Mutations of a nanobody designed against a GNAT family acetyltransferase

The starting design was a 117-residue nanobody (VHH) modelled against the strands and loops of a GNAT family acetyltransferase from Eubacteriales. All structures and binding outcomes were computational estimates, and none was measured. Numbering is sequential along each chain and follows no antibody scheme.

Target sequence: MVAYYLDNRKIVGYYSLLLQEDNQCELNNLSVLPDYRHNNIGTALLNDAFIRAKNMGCVKINIGIVEENKILRKWYEDNGFTHTGIKKYDFFPFTCGYMEKPLQSKF

Starting design: QLQLVESGGGLVQAGGSLRLSCTASGSTFLMGWFRQGPGKEREFVASIESNPGNTYYVDSVKGRFTISRDNAKNTLYLQMNSLKSEDTAVYYCAAVEIVGGDSEAHWGKGTRVTVSS

Here is the predicted structure of the unmutated complex.
Amino acid sequence: MVAYYLDNRKIVGYYSLLLQEDNQCELNNLSVLPDYRHNNIGTALLNDAFIRAKNMGCVKINIGIVEENKILRKWYEDNGFTHTGIKKYDFFPFTCGYMEKPLQSKF
Amino acid sequence: QLQLVESGGGLVQAGGSLRLSCTASGSTFLMGWFRQGPGKEREFVASIESNPGNTYYVDSVKGRFTISRDNAKNTLYLQMNSLKSEDTAVYYCAAVEIVGGDSEAHWGKGTRVTVSS
Repeated sequence: MVAYYLDNRKIVGYYSLLLQEDNQCELNNLSVLPDYRHNNIGTALLNDAFIRAKNMGCVKINIGIVEENKILRKWYEDNGFTHTGIKKYDFFPFTCGYMEKPLQSKF
Repeated sequence: QLQLVESGGGLVQAGGSLRLSCTASGSTFLMGWFRQGPGKEREFVASIESNPGNTYYVDSVKGRFTISRDNAKNTLYLQMNSLKSEDTAVYYCAAVEIVGGDSEAHWGKGTRVTVSS
């Protein structure tokens, strides 16, 4: 599923969730237009993703990052994600980083 | 279950162009194209990450091939220009899904590209 953030009927940010087995989901495509980035829209989208994932029955959100992007990693850590591993594929010029956030009970 | 369906393969003359498409049932962290030529192992061609959308190419296709994705349609594209006989291969769409502290690769069935001299 895809969710959009609107400002005066203009799409200024979005994210997507991929449902997975064992009540998990992958969050990706979290983006905010450059001109709107300093208004906490990314955090609002992320918090909306937590609510939607819980409502879909997910108990954990998984994400991938480019491991070399330390600013993004720190941002996700500040929002409750834990770094859980890395993988270097021989054919990529970057290292994949894995992060996850457990979703609390619906109470 | 993530599903990937390639299309757009065919016969094309050297120097020609072809556009491959891959429709996915969902969006993942990383998508890409691989190819397997006759009697060869599968090799990486190009990839694109979901955010910030960086692209990566094997050296032999740089300047000739362009990977892109349409997130609204969950569709991955490979625009192939200035085709050479060595580009003849079955082209596979791939997606890397992040699952519980690990990753899982998903593959399409492939689409055949034949470049005639």

Binder F29 lay against target G64, I65 and C96, and binder I98 against target E26, I63, G64 and Y98. Binder L30, F34, F44, S47 and Y56 met the aromatic target loop from F91 to F94. Hydrogen bonds joined binder S27 and N51 to the target's N28 to L30 segment, and binder S103 to target Y89 and Y98. Each variant was built on and compared with the best design so far, termed the reference.

1. In silico, the N51T variant's affinity was on par with the reference. Threonine kept the hydrogen bond to the target L30 backbone and also packed against that residue, suggesting that either small polar side chain could serve. N51 was retained.

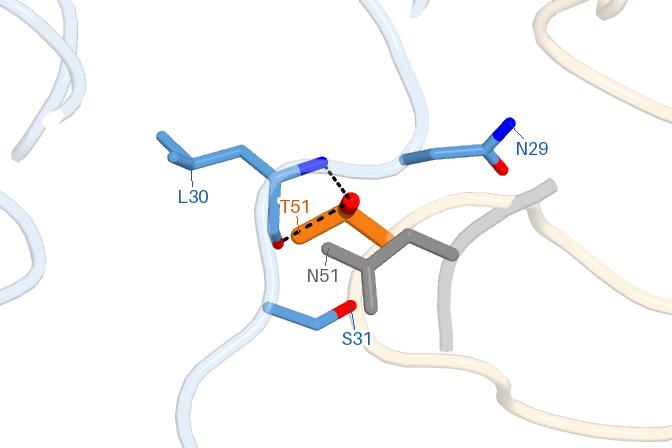
Binder N51T near target N29, L30 and S31, with the old side chain gray, the new one orange and target residues blue. Throughout, dashed lines are the polar contacts of just the one model drawn; only those that persist from model to model count as bonds in the text.

2. G100A on the binder left predicted binding flat. The glycine's backbone hydrogen bond to target N62 gave way to faint contact with target Q20, Q24 and N62. Gains elsewhere, including binder V96 against target Y89, may have offset the loss. The reference was unchanged.

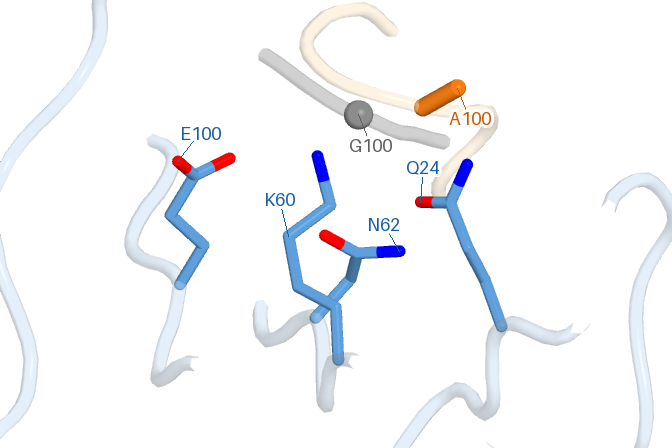
Binder G100A near target Q24, K60, N62 and E100.

3. With I98Y, the binder was predicted to hold the target about as tightly as the reference. Tyrosine preserved the packing on target E26, I63, G64 and Y98 and reached N62, but the backbone hydrogen bond to target Q20 disappeared. The site appeared to accommodate a ring without benefiting, and the mutation was not kept.

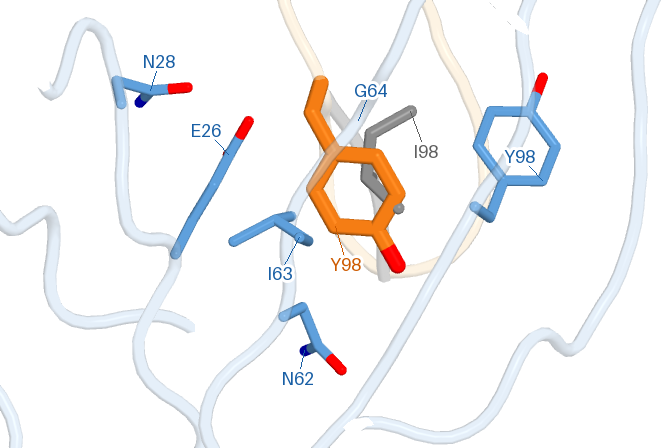
Binder I98Y among target E26, N62, I63, G64 and Y98.

4. Variant F29N had lower predicted affinity than the reference and was set aside. Phenylalanine had covered target G64, I65 and C96, a surface that a small polar amide probably suited poorly. The variant could not be placed reliably on the target, so its contacts were unknown.

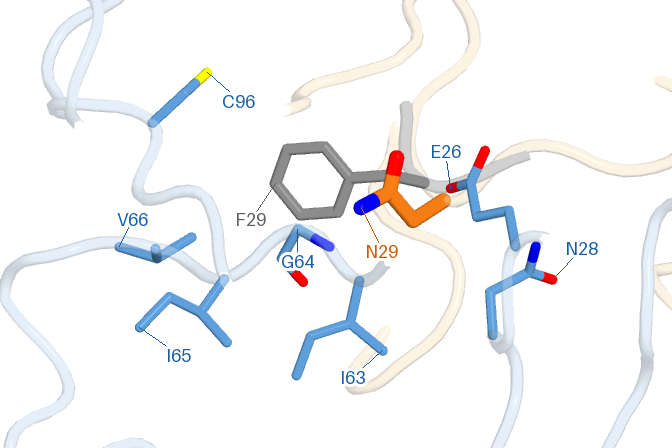
Binder F29N, laid onto the earlier design's pose, near target G64, I65 and C96.

5. The computed affinity of the I98L variant improved over the reference. Leucine packed on the same target residues as isoleucine, although the backbone hydrogen bonds to target Q20 and E26 were lost. Elsewhere, binder S47 met target F94 and binder E49 hydrogen-bonded to target N69. Moving the side-chain branch may have let the interface settle differently. This variant became the reference.

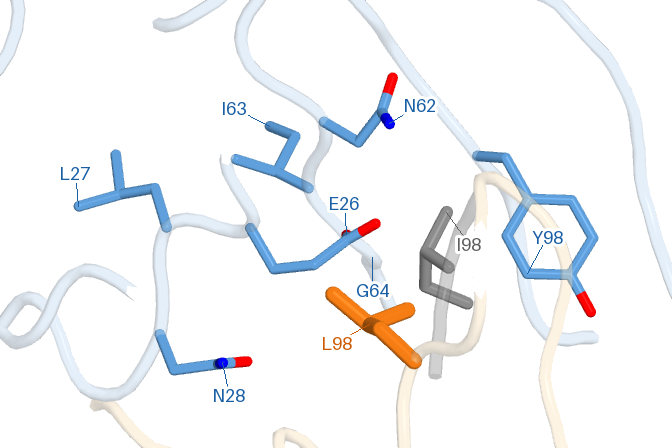
Binder I98L among target E26, I63, G64 and Y98.

6. P52G on the binder raised predicted binding and was carried forward. Proline had only grazed target R37, whereas glycine formed a backbone-to-backbone hydrogen bond with target L30. Neighbouring binder N51 gained contacts with target N28 and N29. Glycine has flexibility and an amide hydrogen that proline lacks, which plausibly helped the two backbones pair.

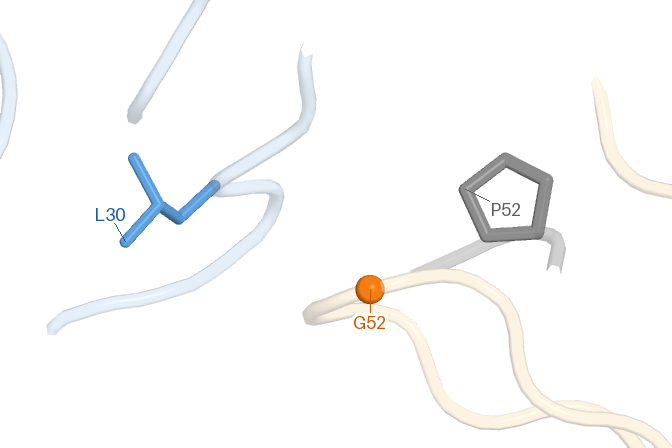
Binder P52G beside target L30, with the earlier binder laid onto the variant's pose.

7. With S50E+D102R, the binder was predicted to hold the target more loosely, and neither mutation was kept. Binder position 50 exchanged a hydrogen bond to target N28 for packing on N29. Position 102 lost its salt bridge with target K87 and its hydrogen bond to target Y98. Both mutations removed polar contacts, but their effects could not be separated.

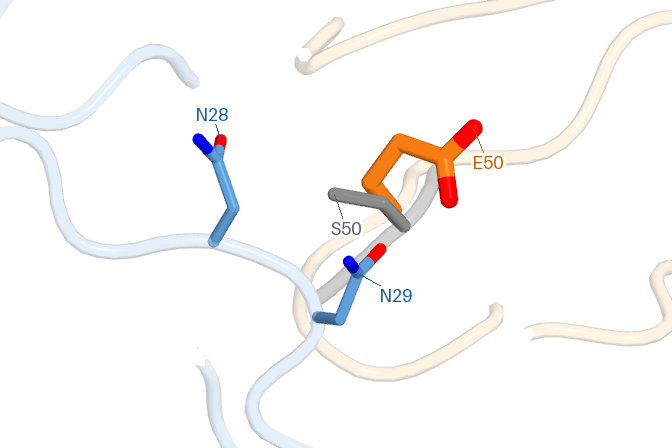
Binder S50E beside target N28 and N29.

8. Variant D102I showed lower predicted affinity than the reference and was dropped. Isoleucine made no lasting target contact in place of the aspartate's bonds to target K87 and Y98. Adjacent binder S103 also lost backbone hydrogen bonds to target K87 and Y89, suggesting that the branched hydrophobic side chain disturbed the loop.

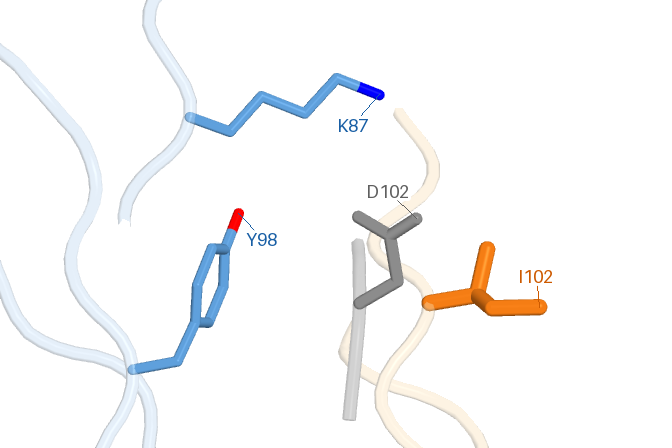
Binder D102I near target K87 and Y98.

9. In silico, the F29S variant's affinity declined sharply, and the reference stood. No dependable binding pose emerged. As with asparagine, a small polar residue had replaced the ring covering target G64, I65 and C96, supporting the inference that this patch needed a large hydrophobic partner.

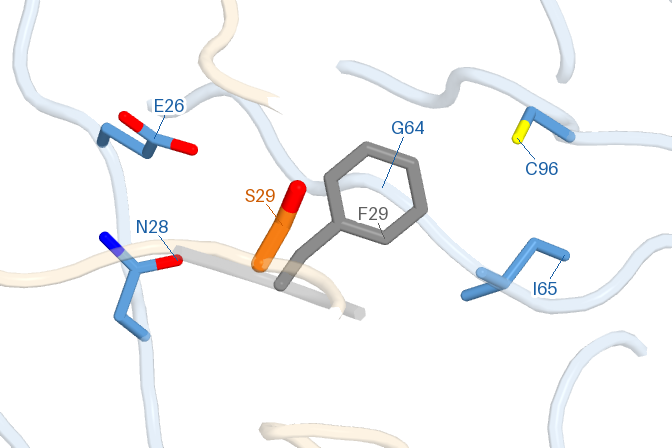
Binder F29S near target E26, N28, G64, I65 and C96.

10. S103Y on the binder greatly reduced predicted binding and was rejected. Serine's hydroxyl had hydrogen-bonded to target Y89 and Y98. Tyrosine lost those bonds while packing broadly, including on target G64, C96 and G97, and binder L98 lost contact with target I63 and G64. The large ring probably crowded a site suited to a small polar residue.

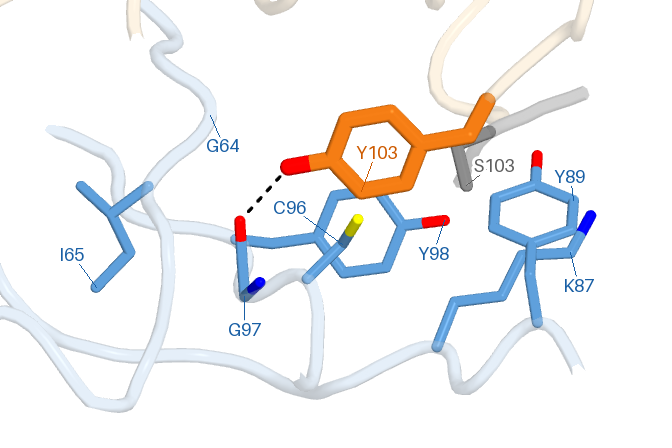
Binder S103Y among target G64, K87, Y89, C96, G97 and Y98.

11. With T28A, the binder was predicted to hold the target more tightly, and this variant became the reference. Threonine and alanine both made only marginal contact with target N28, so the contacts did not explain the gain.

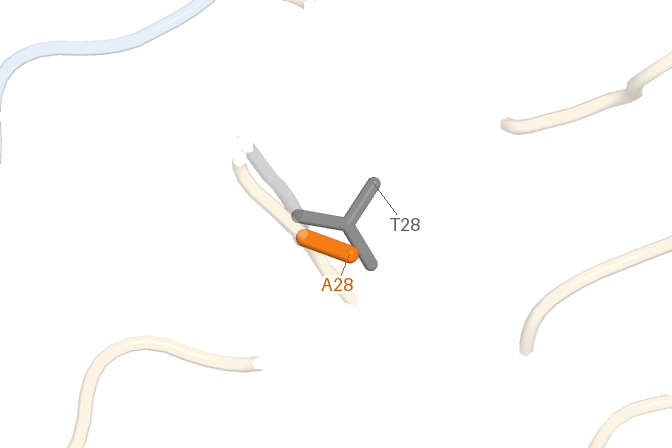
Binder T28A, with no target residue close enough to be drawn.

12. Variant N54R+A105L was similar to the reference in predicted affinity. Arginine packed on target N69, which asparagine had only brushed, and leucine added target F92 to alanine's contact with Y89. Binder F44, however, lost its packing on F92. The larger side chains brought no evident net benefit, and neither was retained.

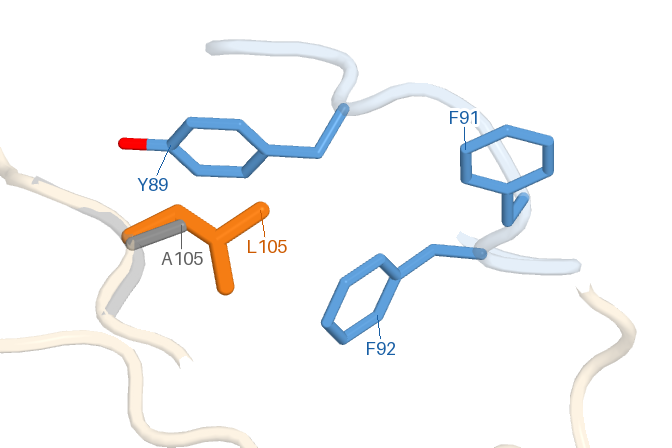
Binder A105L beside target Y89, F91 and F92.

13. The computed affinity of the V99L variant fell far below that of the reference, which stayed in place. Valine had made no stable target contact, and leucine scarcely reached target Q20. Binder D102 lost its bonds to target K87 and Y98, and binder E49 its bond to the target V66 backbone, so the effect may have been indirect.

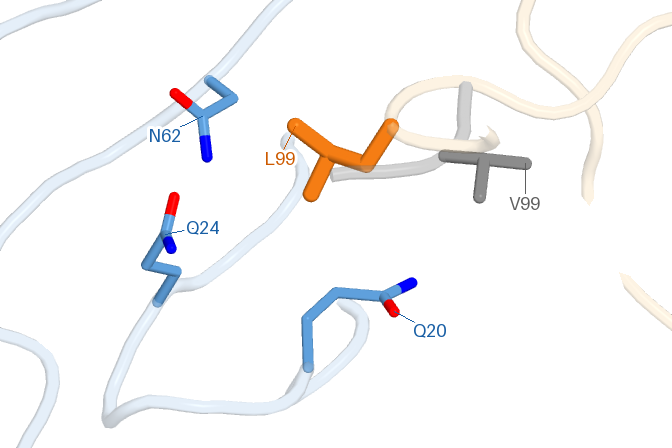
Binder V99L near target Q20, Q24 and N62.

14. N51M on the binder lowered predicted binding and was not kept. Asparagine had hydrogen-bonded to the backbone of target L27, N29 and L30. Methionine instead packed on target L30, L72 and W75, while binder S50 and G52 also lost hydrogen bonds. Hydrophobic contact apparently could not replace this polar network, consistent with the earlier tolerance of threonine.

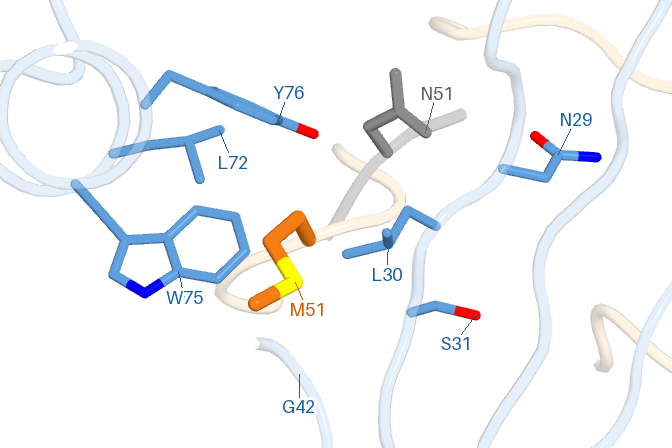
Binder N51M near target N29, L30, L72 and W75.

15. With V99L+E104R, the binder was predicted to hold the target more tightly, and both mutations entered the reference. Binder L99 again only skimmed target Q20, position 104 kept its backbone hydrogen bond to target Y89, and binder S27 gained packing on target L18. Because V99L alone had fared far worse on the same reference, E104R made the difference in the presence of L99. Its own contacts did not show why, and it was not tested alone.

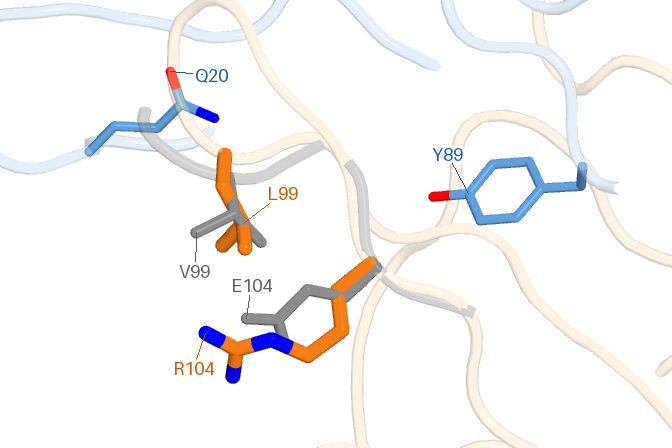
Binder V99L+E104R with target Q20 and Y89.

16. Variant L30F+G101D had much lower predicted affinity than the reference and was discarded. Binder position 30 kept target V66 and F94 but exchanged F92 for I65 and C96, and binder F44 lost target F92 and F94. Position 101 remained at the fringe of target Y98. The ring may have disrupted packing on the aromatic loop, or aspartate may have constrained the binder backbone; neither mutation was isolated.

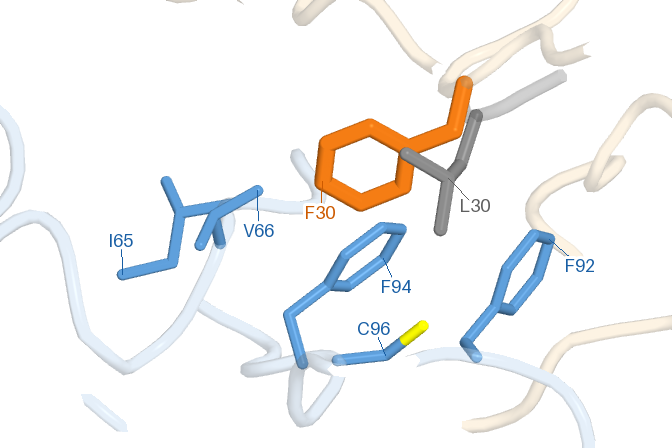
Binder L30F among target I65, V66, F92, F94 and C96.

17. In silico, the D102G variant's affinity roughly matched the reference, which was retained. The salt bridge to target K87 disappeared, as did binder S103's backbone hydrogen bond to it, and glycine made only slight contact with target Y98. The salt bridge therefore seemed dispensable here, and its loss alone might not explain the D102I result.

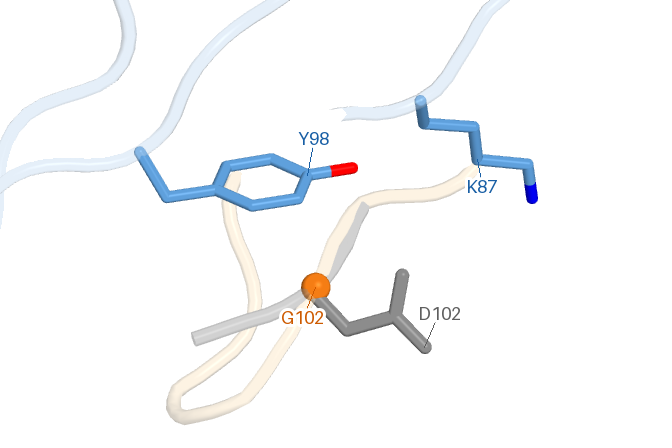
Binder D102G near target K87 and Y98.

The best design was variant 15, carrying T28A+P52G+I98L+V99L+E104R. Its predicted binding was far better than that of the start, and its interface was modelled with confidence.

Final design: QLQLVESGGGLVQAGGSLRLSCTASGSAFLMGWFRQGPGKEREFVASIESNGGNTYYVDSVKGRFTISRDNAKNTLYLQMNSLKSEDTAVYYCAAVELLGGDSRAHWGKGTRVTVSS

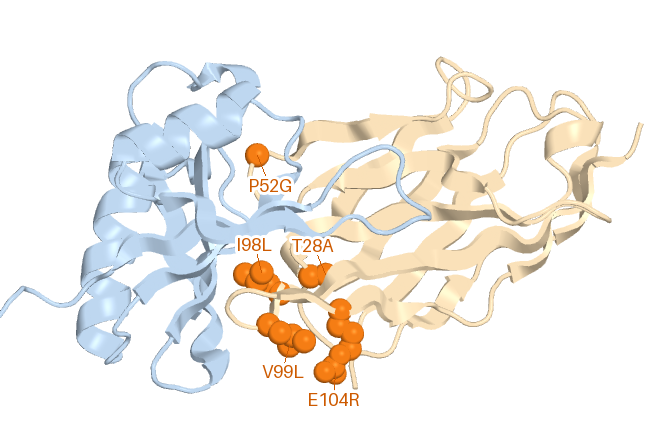
The final complex, with the target pale blue, the binder pale orange and side chains that differ from the start as orange spheres.

The predictions favored hydrophobic cover for the target's strands and aromatic loop. Binder F29 supplied a ring over target G64, I65 and C96, and leucine suited binder position 98 better than isoleucine or tyrosine. Binder L30, F34, F44, Y56, V96 and W107 surrounded target F91 to F94, although none was varied alone.

Around this core, the predictions favored small residues and hydrogen bonds: a short polar side chain at binder position 51 and glycine at 52 to meet the backbone around target L30, and serine at 103 to engage target Y89 and Y98. Alanine at binder position 28 and the L99 and R104 pair were also preferred, for unclear reasons, while position 102 accepted aspartate or glycine. The binder changes to avoid, as modelled, were small polar residues at 29, methionine at 51, isoleucine at 102, tyrosine at 103, V99L without E104R, and the pairs S50E+D102R and L30F+G101D.